# Shaping a minibinder for a 5'-deoxynucleotidase

The target is a 5'-deoxynucleotidase, an enzyme that removes phosphate from deoxynucleotides. The site addressed here spans loops and helices, mixing aromatic rings, exposed backbone and charged side chains.

Target sequence: MSNLNQAVDFIKEIEKLKTVTRFNRTLDGRFENSAEHSWQCAIASMVLQEFYPEKLNIEKVITMLLIHDLGEIYAGDTWAFDDKNKVHSHDRELESINQTMSILPEEKYLNMKNAWLEFEKGQSFEARYARVIDALVPLINHLEVSEVNYNPDNISVDMVLEKKKFIKDESEELWKLTEELVKESVKKGLYL

The binder has 83 residues and meets the site with two helices and their connecting loop.

Starting sequence: GDDGDSGSDAEKEAQVQALFQQKRAAHKAYRAIASQYGDASDEVVGKDSEKSKLLNKELQAVKKIYFAIILKLDAQIKEIRAQ

Predicted starting complex, target first:
């Protein structure tokens, strides 16, 4: 199989990410898909970079954010507050990553898989910042798009803060933003 | 007066609360099913990739049904509140 044919097959494969539905809404009322989530995170990382205290290779951050949910093509999106199903989500997503990325020629496959693994490990400053963005964007969106008092699952402030508290260790400014977003979300009736 | 209206504010709020209860019930049902598929998937992940993929595909179909139910209930709530 030619490298061009493999690239086209990979492009056809990742279209499937558009069919993976997430639990957050869009402004027009539908549930967002994982491809548009990844796109928005990549853009957010560009405009929030100055509020992260470490120097970053922004191209690596953007790359990681654009590909970070490709494992959801076959594993699906796991709800943030479904702690039981999150325990093995990495392994299910890794299997999906191997299935999707192995369509590419070996060098491209390994490079892309390594970027995904870097995001999953969360050890480099780029990966740590990318994970802050990935946690922050859904909070911003949920506040923006949700109707007043939308909390059918009775999610508490404490549950939200438990998932977001790591941001405090990453950036004082982005943590302050996180706290303000949670306060505004509570005023809107989105959390108990 | 307000006796001639199609429903009181209290009656509309009771209807909305019943719909919120249906949304909670739908989510609880989805989570129970998702837990069962997660358990089955964990038994085969890394061992039988075709069965792992099939289980995840089936769960995605269940999730699609759940989302459709929620969207319908939200539209009903919006309609009541617009009255």
């Amino acid at each position: 199989m030619s490298n061009l044919n493999q690239a086209v097959d990979f492009i056809k494969e990742i279209e499937k990410l558009k069919t993976v539905t997430r639990f957050n809404r869009t402004l027009d009322g539908r549930f967002e898909n994982s491809a548009e989530h990844s796109w928005q995170c990549a853009i957010a990382s560009m405009v929030l970079q100055e509020f992260y205290p470490e120097k970053l290779n922004i191209e690596k951050v953007i790359t990681m954010l654009l590909i970070h949910d490709l494992g959801e093509i076959y594993a699906g999106d796991t709800w943030a507050f479904d702690d039981k199903n999150k325990v093995h989500s990495h392994d299910r997503e890794l299997e999906s990553i191997n299935q999707t990325m192995s369509i590419l020629p070996e060098e491209k496959y390994l490079n892309m898989k390594n970027a995904w693994l870097e995001f999953e490990k969360g050890q480099s400053f780029e990966a740590r910042y990318a994970r802050v963005i990935d946690a922050l964007v859904p909070l911003i969106n949920h506040l923006e798009v949700s109707e007043v008092n939308y909390n059918p699952d009775n999610i508490s402030v404490d549950m939200v803060l438990e998932k977001k508290k790591f941001i405090k260790d990453e950036s004082e400014e982005l943590w302050k933003l996180t706290e303000e977003l949670v306060k505004e979300s509570v005023k809107k009736g989105l959390y108990l | 007066g307000d006796d001639g209206d199609s429903g009181s504010d209290a009656e509309k709020e009771a209807q909305v609360q019943a719909l919120f209860q249906q949304k909670r019930a739908a989510h609880k049902a989805y989570r129970a099913i998702a837990s069962q598929y997660g358990d089955a998937s964990d038994e085969v992940v890394g061992k039988d990739s075709e069965k792992s993929k099939l289980l995840n595909k089936e769960l995605q179909a269940v999730k699609k049904i759940y989302f459709a139910i929620i969207l319908k209930l939200d539209a009903q709530i919006k309609e009541i509140r617009a009255q």

All structures are computed, and each effect reflects a model's assessment of the interface, not a measurement. Each candidate is compared with the working design, the best so far, and its mutations carry forward only where stated. Mutated residues belong to the binder, and their contact partners to the target.

## Helix 2 and its neighbours

Candidate 1 changes S to L at position 52, where serine hydrogen-bonds to target E95. True or false: it is predicted to bind less tightly than the starting design?

Result: False; predicted binding is tighter, and L52 is kept. Leucine packs against target R92 and E95, probably exploiting the nonpolar stems of these charged side chains.

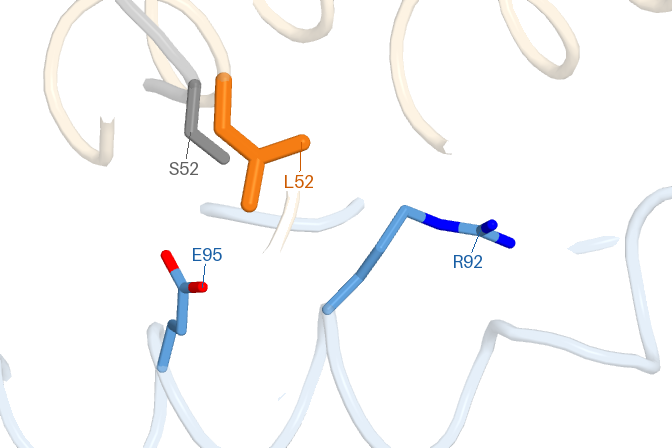
S to L at position 52, with the old side chain gray, the new one orange, and target R92 and E95 blue. Throughout, dashed lines are the polar contacts of just the one model drawn; the text goes by what most predictions agree on, which may be fewer bonds.

Candidate 2 changes F to L at position 67, whose ring rests on target T21, F23 and F31. Should we consider this a downgrade?

Result: Yes, a predicted downgrade. Leucine touches the same three residues but may fill this aromatic patch less well.

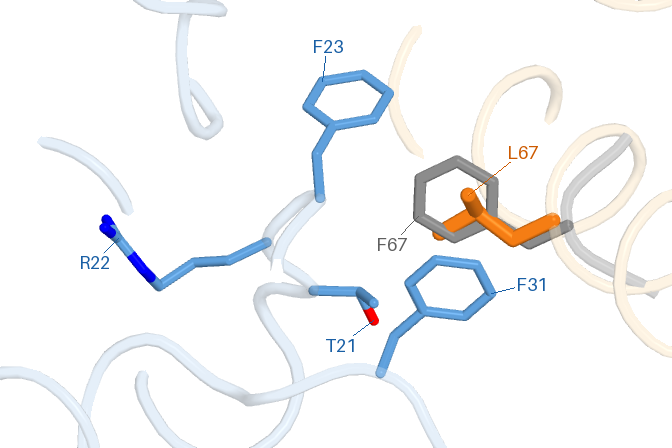
F to L at position 67, beside target T21, F23 and F31.

Candidate 3 changes K to S at position 53 and F to Y at position 67. The lysine contacts target Y74 and Q99, while the phenylalanine occupies the aromatic patch. Would you expect this to help engagement?

Result: No, it is expected to hinder it. Serine has no lasting partner, and tyrosine loses target F23. Either loss could be responsible.

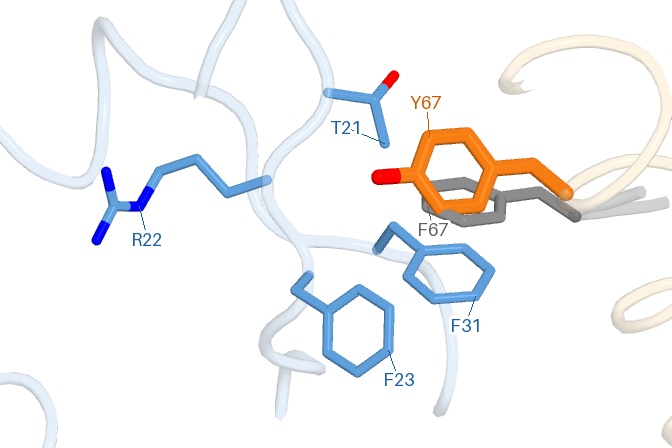
F to Y at position 67, beside target T21, F23 and F31.

Candidate 4 changes I to L at position 70 and D to P at position 74. The isoleucine grazes target R25 and F31, and the aspartate forms a salt bridge with R25. Should we expect a boost?

Result: No, expect a steep decline. The binder can no longer be placed reliably. Proline is the likelier cause, since it removes the charge and tends to break helices.

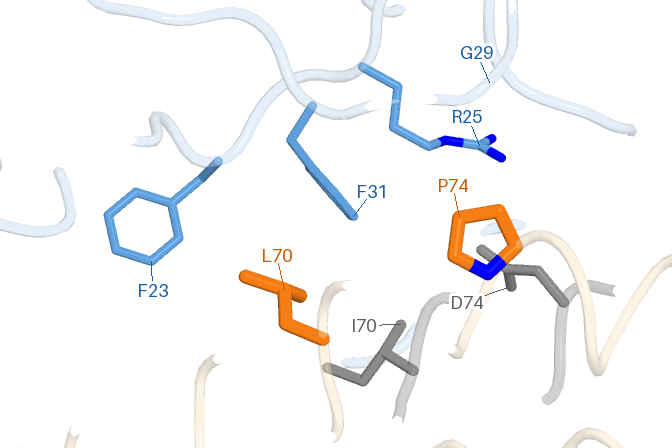
I to L at position 70 and D to P at position 74, near target R25 and F31.

Candidate 5 changes S to D at position 35 and F to M at position 67. The serine brushes target K84 and N85, and the phenylalanine covers the aromatic patch. Does this enhance binding?

Result: Yes, modelled binding improves, and both mutations are kept. Methionine retains the patch contacts, perhaps by flexing to fit, while aspartate sits near the like-charged target D82. Binder G38 gains a backbone hydrogen bond to target N85. Neither mutation can take sole credit.

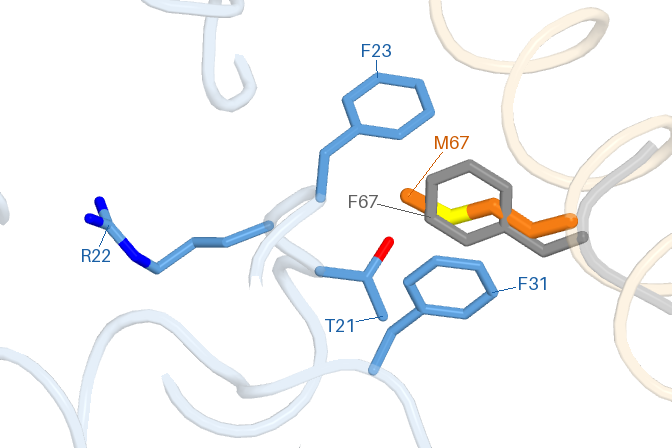
F to M at position 67, beside target T21, F23 and F31.

Candidate 6 changes M to L at position 67, where methionine lies against target T21, F23 and F31. True or false: predicted binding weakens?

Result: True, predicted binding is far weaker. Leucine keeps those partners, but the binder shifts and its R31 loses a salt bridge to target D153. The branched side chain may seat poorly here.

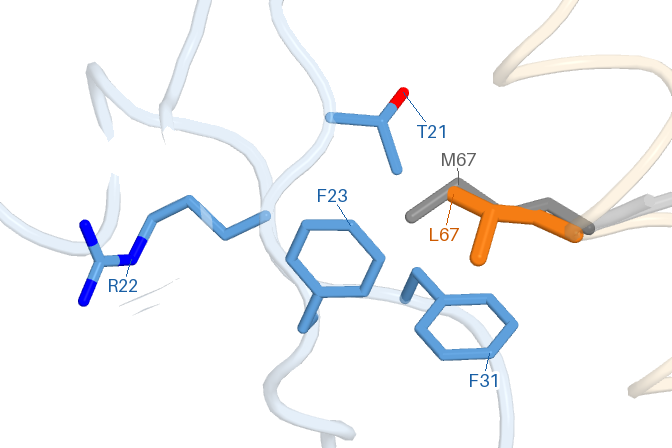
M to L at position 67, beside target T21, F23 and F31.

## Helix 1 and the polar flanks

Candidate 7 changes K to R at position 23 and D to Y at position 74. The old residues form salt bridges with target E147 and R25, respectively. Does this count as a downgrade?

Result: Yes, a computed downgrade. Arginine reaches target P152 and D153, and tyrosine meets R25 and Y150. The binder shifts and its R31 loses target D153, so the new contacts may not repay the lost charge pairs.

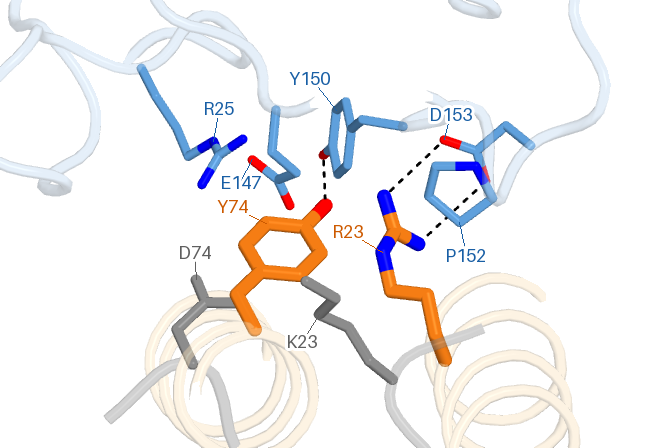
K to R at position 23 and D to Y at position 74, with target R25, E147, Y150 and D153.

Candidate 8 changes A to D at position 34 and D to G at position 39. The alanine backbone hydrogen-bonds to target N85, and the aspartate pairs with K84. Would you expect better engagement?

Result: No, modelled engagement suffers. Binder D34 lies near target D82, and glycine has no stable contact. Charge repulsion and the missing salt bridge may both contribute.

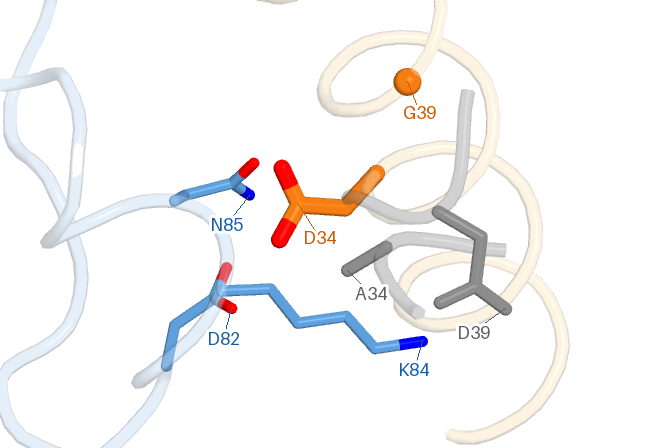
A to D at position 34 and D to G at position 39, with target D82, K84 and N85.

Candidate 9 changes Y to V at position 30 and N to Q at position 56. The tyrosine touches target F23, while the asparagine hydrogen-bonds to R92 and the A75 backbone. Is a boost likely?

Result: No, expect a decline. Valine still touches F23, and glutamine rests on target Y74, A75 and G76 without those hydrogen bonds. Losing either the ring or the bonds could matter.

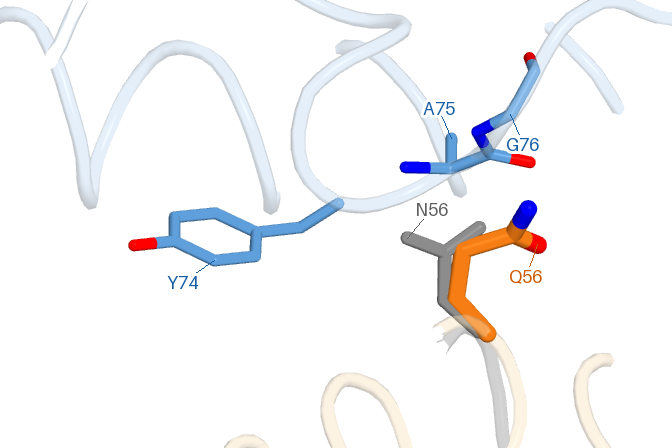
N to Q at position 56 near target Y74, A75 and G76, with the old binder overlaid on the new pose.

Candidate 10 changes R to K at position 31 and G to E at position 38. The arginine lies against target F23 and W79 and pairs with D153; the glycine backbone hydrogen-bonds to N85. Does this strengthen binding?

Result: No, it reduces predicted binding. The binder moves, lysine pairs with target D82 instead, and glutamate leans on N85. Giving up arginine's several partners is a plausible cause.

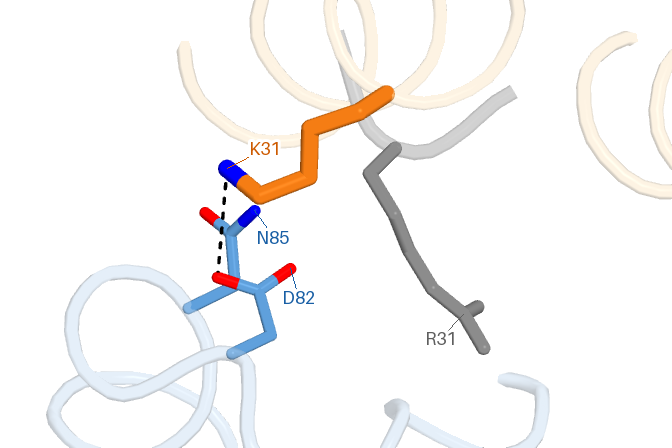
R to K at position 31 near target D82 and N85, with the old binder overlaid on the new pose.

Candidate 11 changes Y to I at position 37 and I to L at position 70. The tyrosine only skims target N85, as the isoleucine does R25 and F31. True or false: this candidate is predicted to bind less tightly?

Result: False; predicted binding is roughly equal, and the working design stays. Position 37 remains peripheral, while leucine packs against target F31 and P152. This apparent tolerance of leucine supports blaming proline in candidate 4.

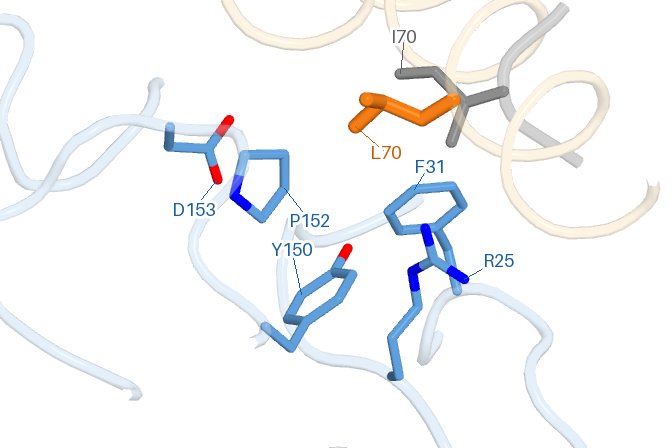
I to L at position 70, near target R25, F31 and P152.

## The middle of the interface

Candidate 12 changes S to K at position 49 and N to M at position 56. The serine has no regular partner, and the asparagine hydrogen-bonds to target A75 and R92. Should we call this a downgrade?

Result: No, a predicted upgrade, and both mutations are kept. Lysine only brushes target E95, while methionine packs against Y74, A75 and R92. Binder D35 and D42 gain salt bridges to target K84 and R92. Added packing may outweigh the lost hydrogen bonds.

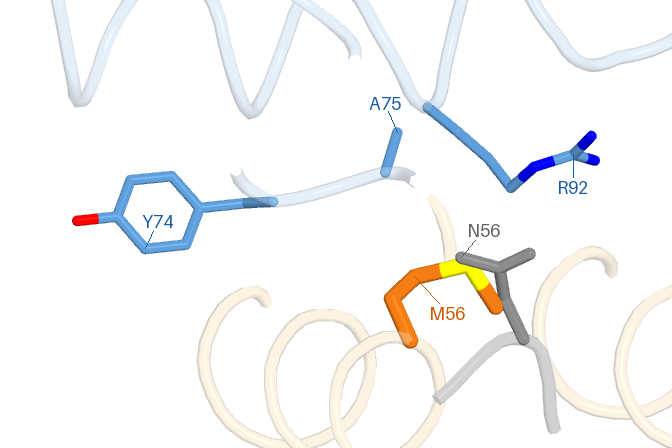
N to M at position 56, with target Y74, A75 and R92.

Candidate 13 changes Q to N at position 60 and M to Y at position 67. The glutamine rests on target G76, and the methionine on the aromatic patch. Would you expect these mutations to help?

Result: No, they are predicted to hinder engagement severely. No dependable bound arrangement emerges, so contacts cannot explain the drop. Tyrosine at 67 also appears in candidate 3, but is never tested alone.

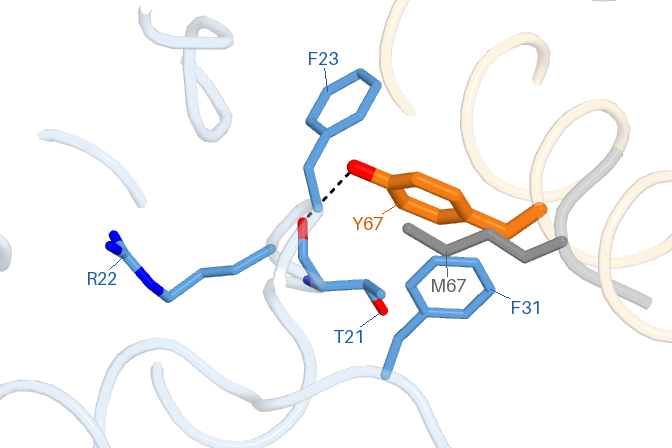
M to Y at position 67, beside target T21, F23 and F31.

Candidate 14 changes M to N at position 56, where methionine touches target Y74, A75 and R92. Should we expect a boost?

Result: No, expect a decline. Asparagine regains its hydrogen bond to A75 but loses Y74. With binder K49 still present, this isolates a benefit from methionine, probably its nonpolar packing.

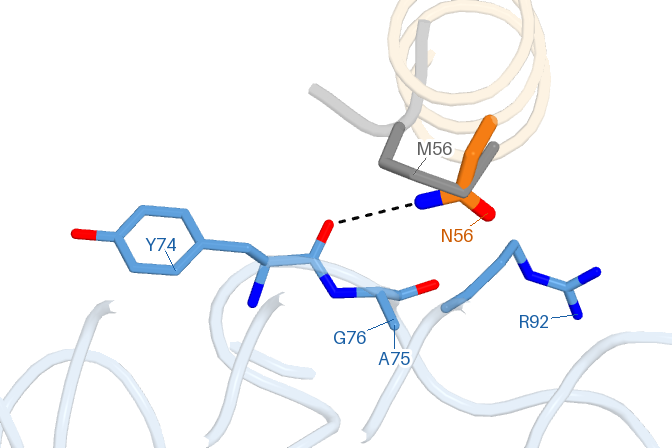
M to N at position 56, with target Y74, A75 and R92.

Candidate 15 changes Q to W at position 60, which lies against target G76. Does this enhance binding?

Result: No, computed binding falls sharply. Tryptophan contacts target V20 and I73 instead, and binder R24 loses target N151, P152 and N154. The bulky ring may disturb how the neighbouring helix sits.

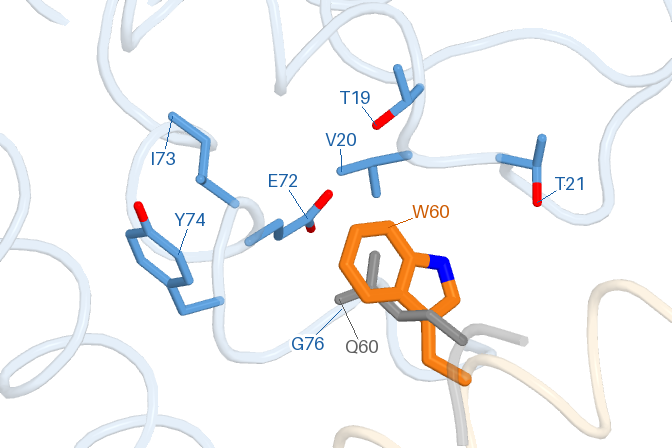
Q to W at position 60, with target V20, I73 and G76.

## Charged residues on helix 1

Candidate 16 changes R to N at position 31 and D to Q at position 42. The arginine contacts target F23, W79 and D153; the aspartate touches H88 and pairs with R92. True or false: modelled binding loosens?

Result: True, modelled binding is much looser. Asparagine scarcely reaches W79 and D153, and glutamine holds no partner. Removing both salt bridges probably contributes.

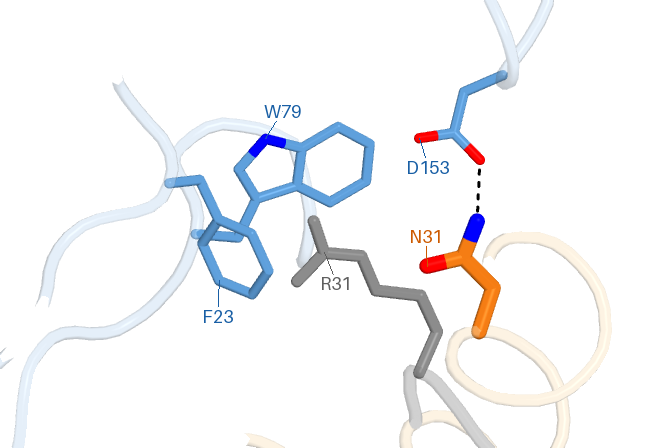
R to N at position 31, with target F23, W79 and D153.

Candidate 17 changes only R to K at position 31, where arginine spans target F23, W79 and D153. Should this be considered a downgrade?

Result: Yes, a predicted downgrade. Lysine again turns to target D82. Positive charge alone seems insufficient, perhaps because arginine's flat tip can both pack against rings and pair with an acid.

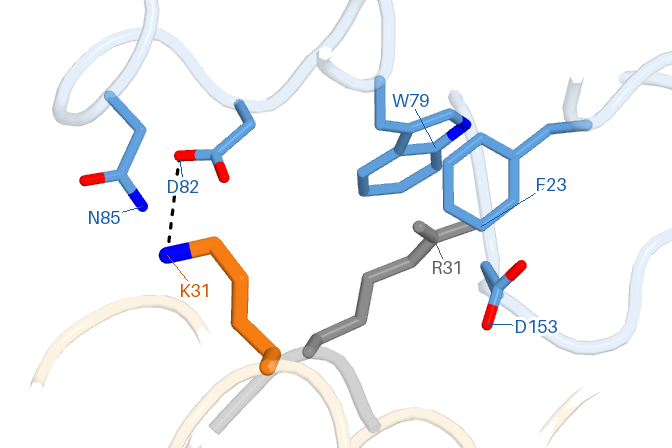
R to K at position 31, with target F23, W79, D82 and D153.

## What this target wants

The best design is candidate 12, predicted to bind far better than the start. It carries S to D at position 35, S to K at 49, S to L at 52, N to M at 56 and F to M at 67.

Final sequence: GDDGDSGSDAEKEAQVQALFQQKRAAHKAYRAIADQYGDASDEVVGKDKEKLKLLMKELQAVKKIYMAIILKLDAQIKEIRAQ

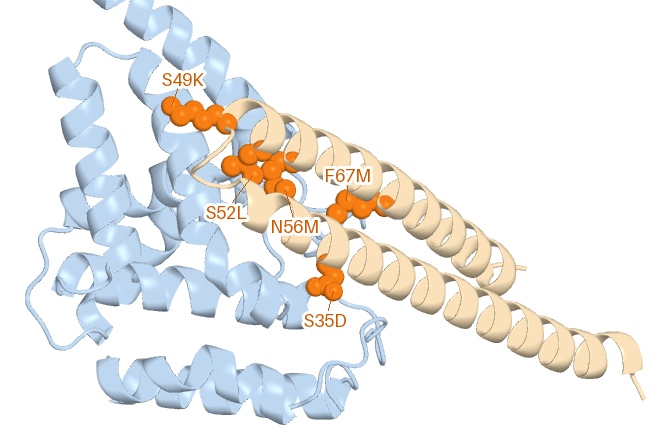
The final complex, with the target pale blue, the binder pale orange and the side chains that differ from the start as orange spheres.

On helix 2, the predictions favor nonpolar side chains: leucine at 52 against target R92 and E95, and methionine at 56 against Y74, A75 and R92. At 67, facing target T21, F23 and F31, both methionine and phenylalanine outperform leucine, although the two are never compared in isolation.

On helix 1, they favor arginine at 31, which combines aromatic packing with a salt bridge. Binder acids at 35, 39, 42 and 74 complement target K84, R92 and R25, though the evidence for each comes from paired mutations.

The predictions disfavor leucine at 67, lysine at 31, tryptophan at 60 and, less certainly, tyrosine at 67 and proline at 74. Peripheral positions 37 and 70 appear more forgiving, while at 31 and 67 even a side chain of similar charge or size can cost predicted binding.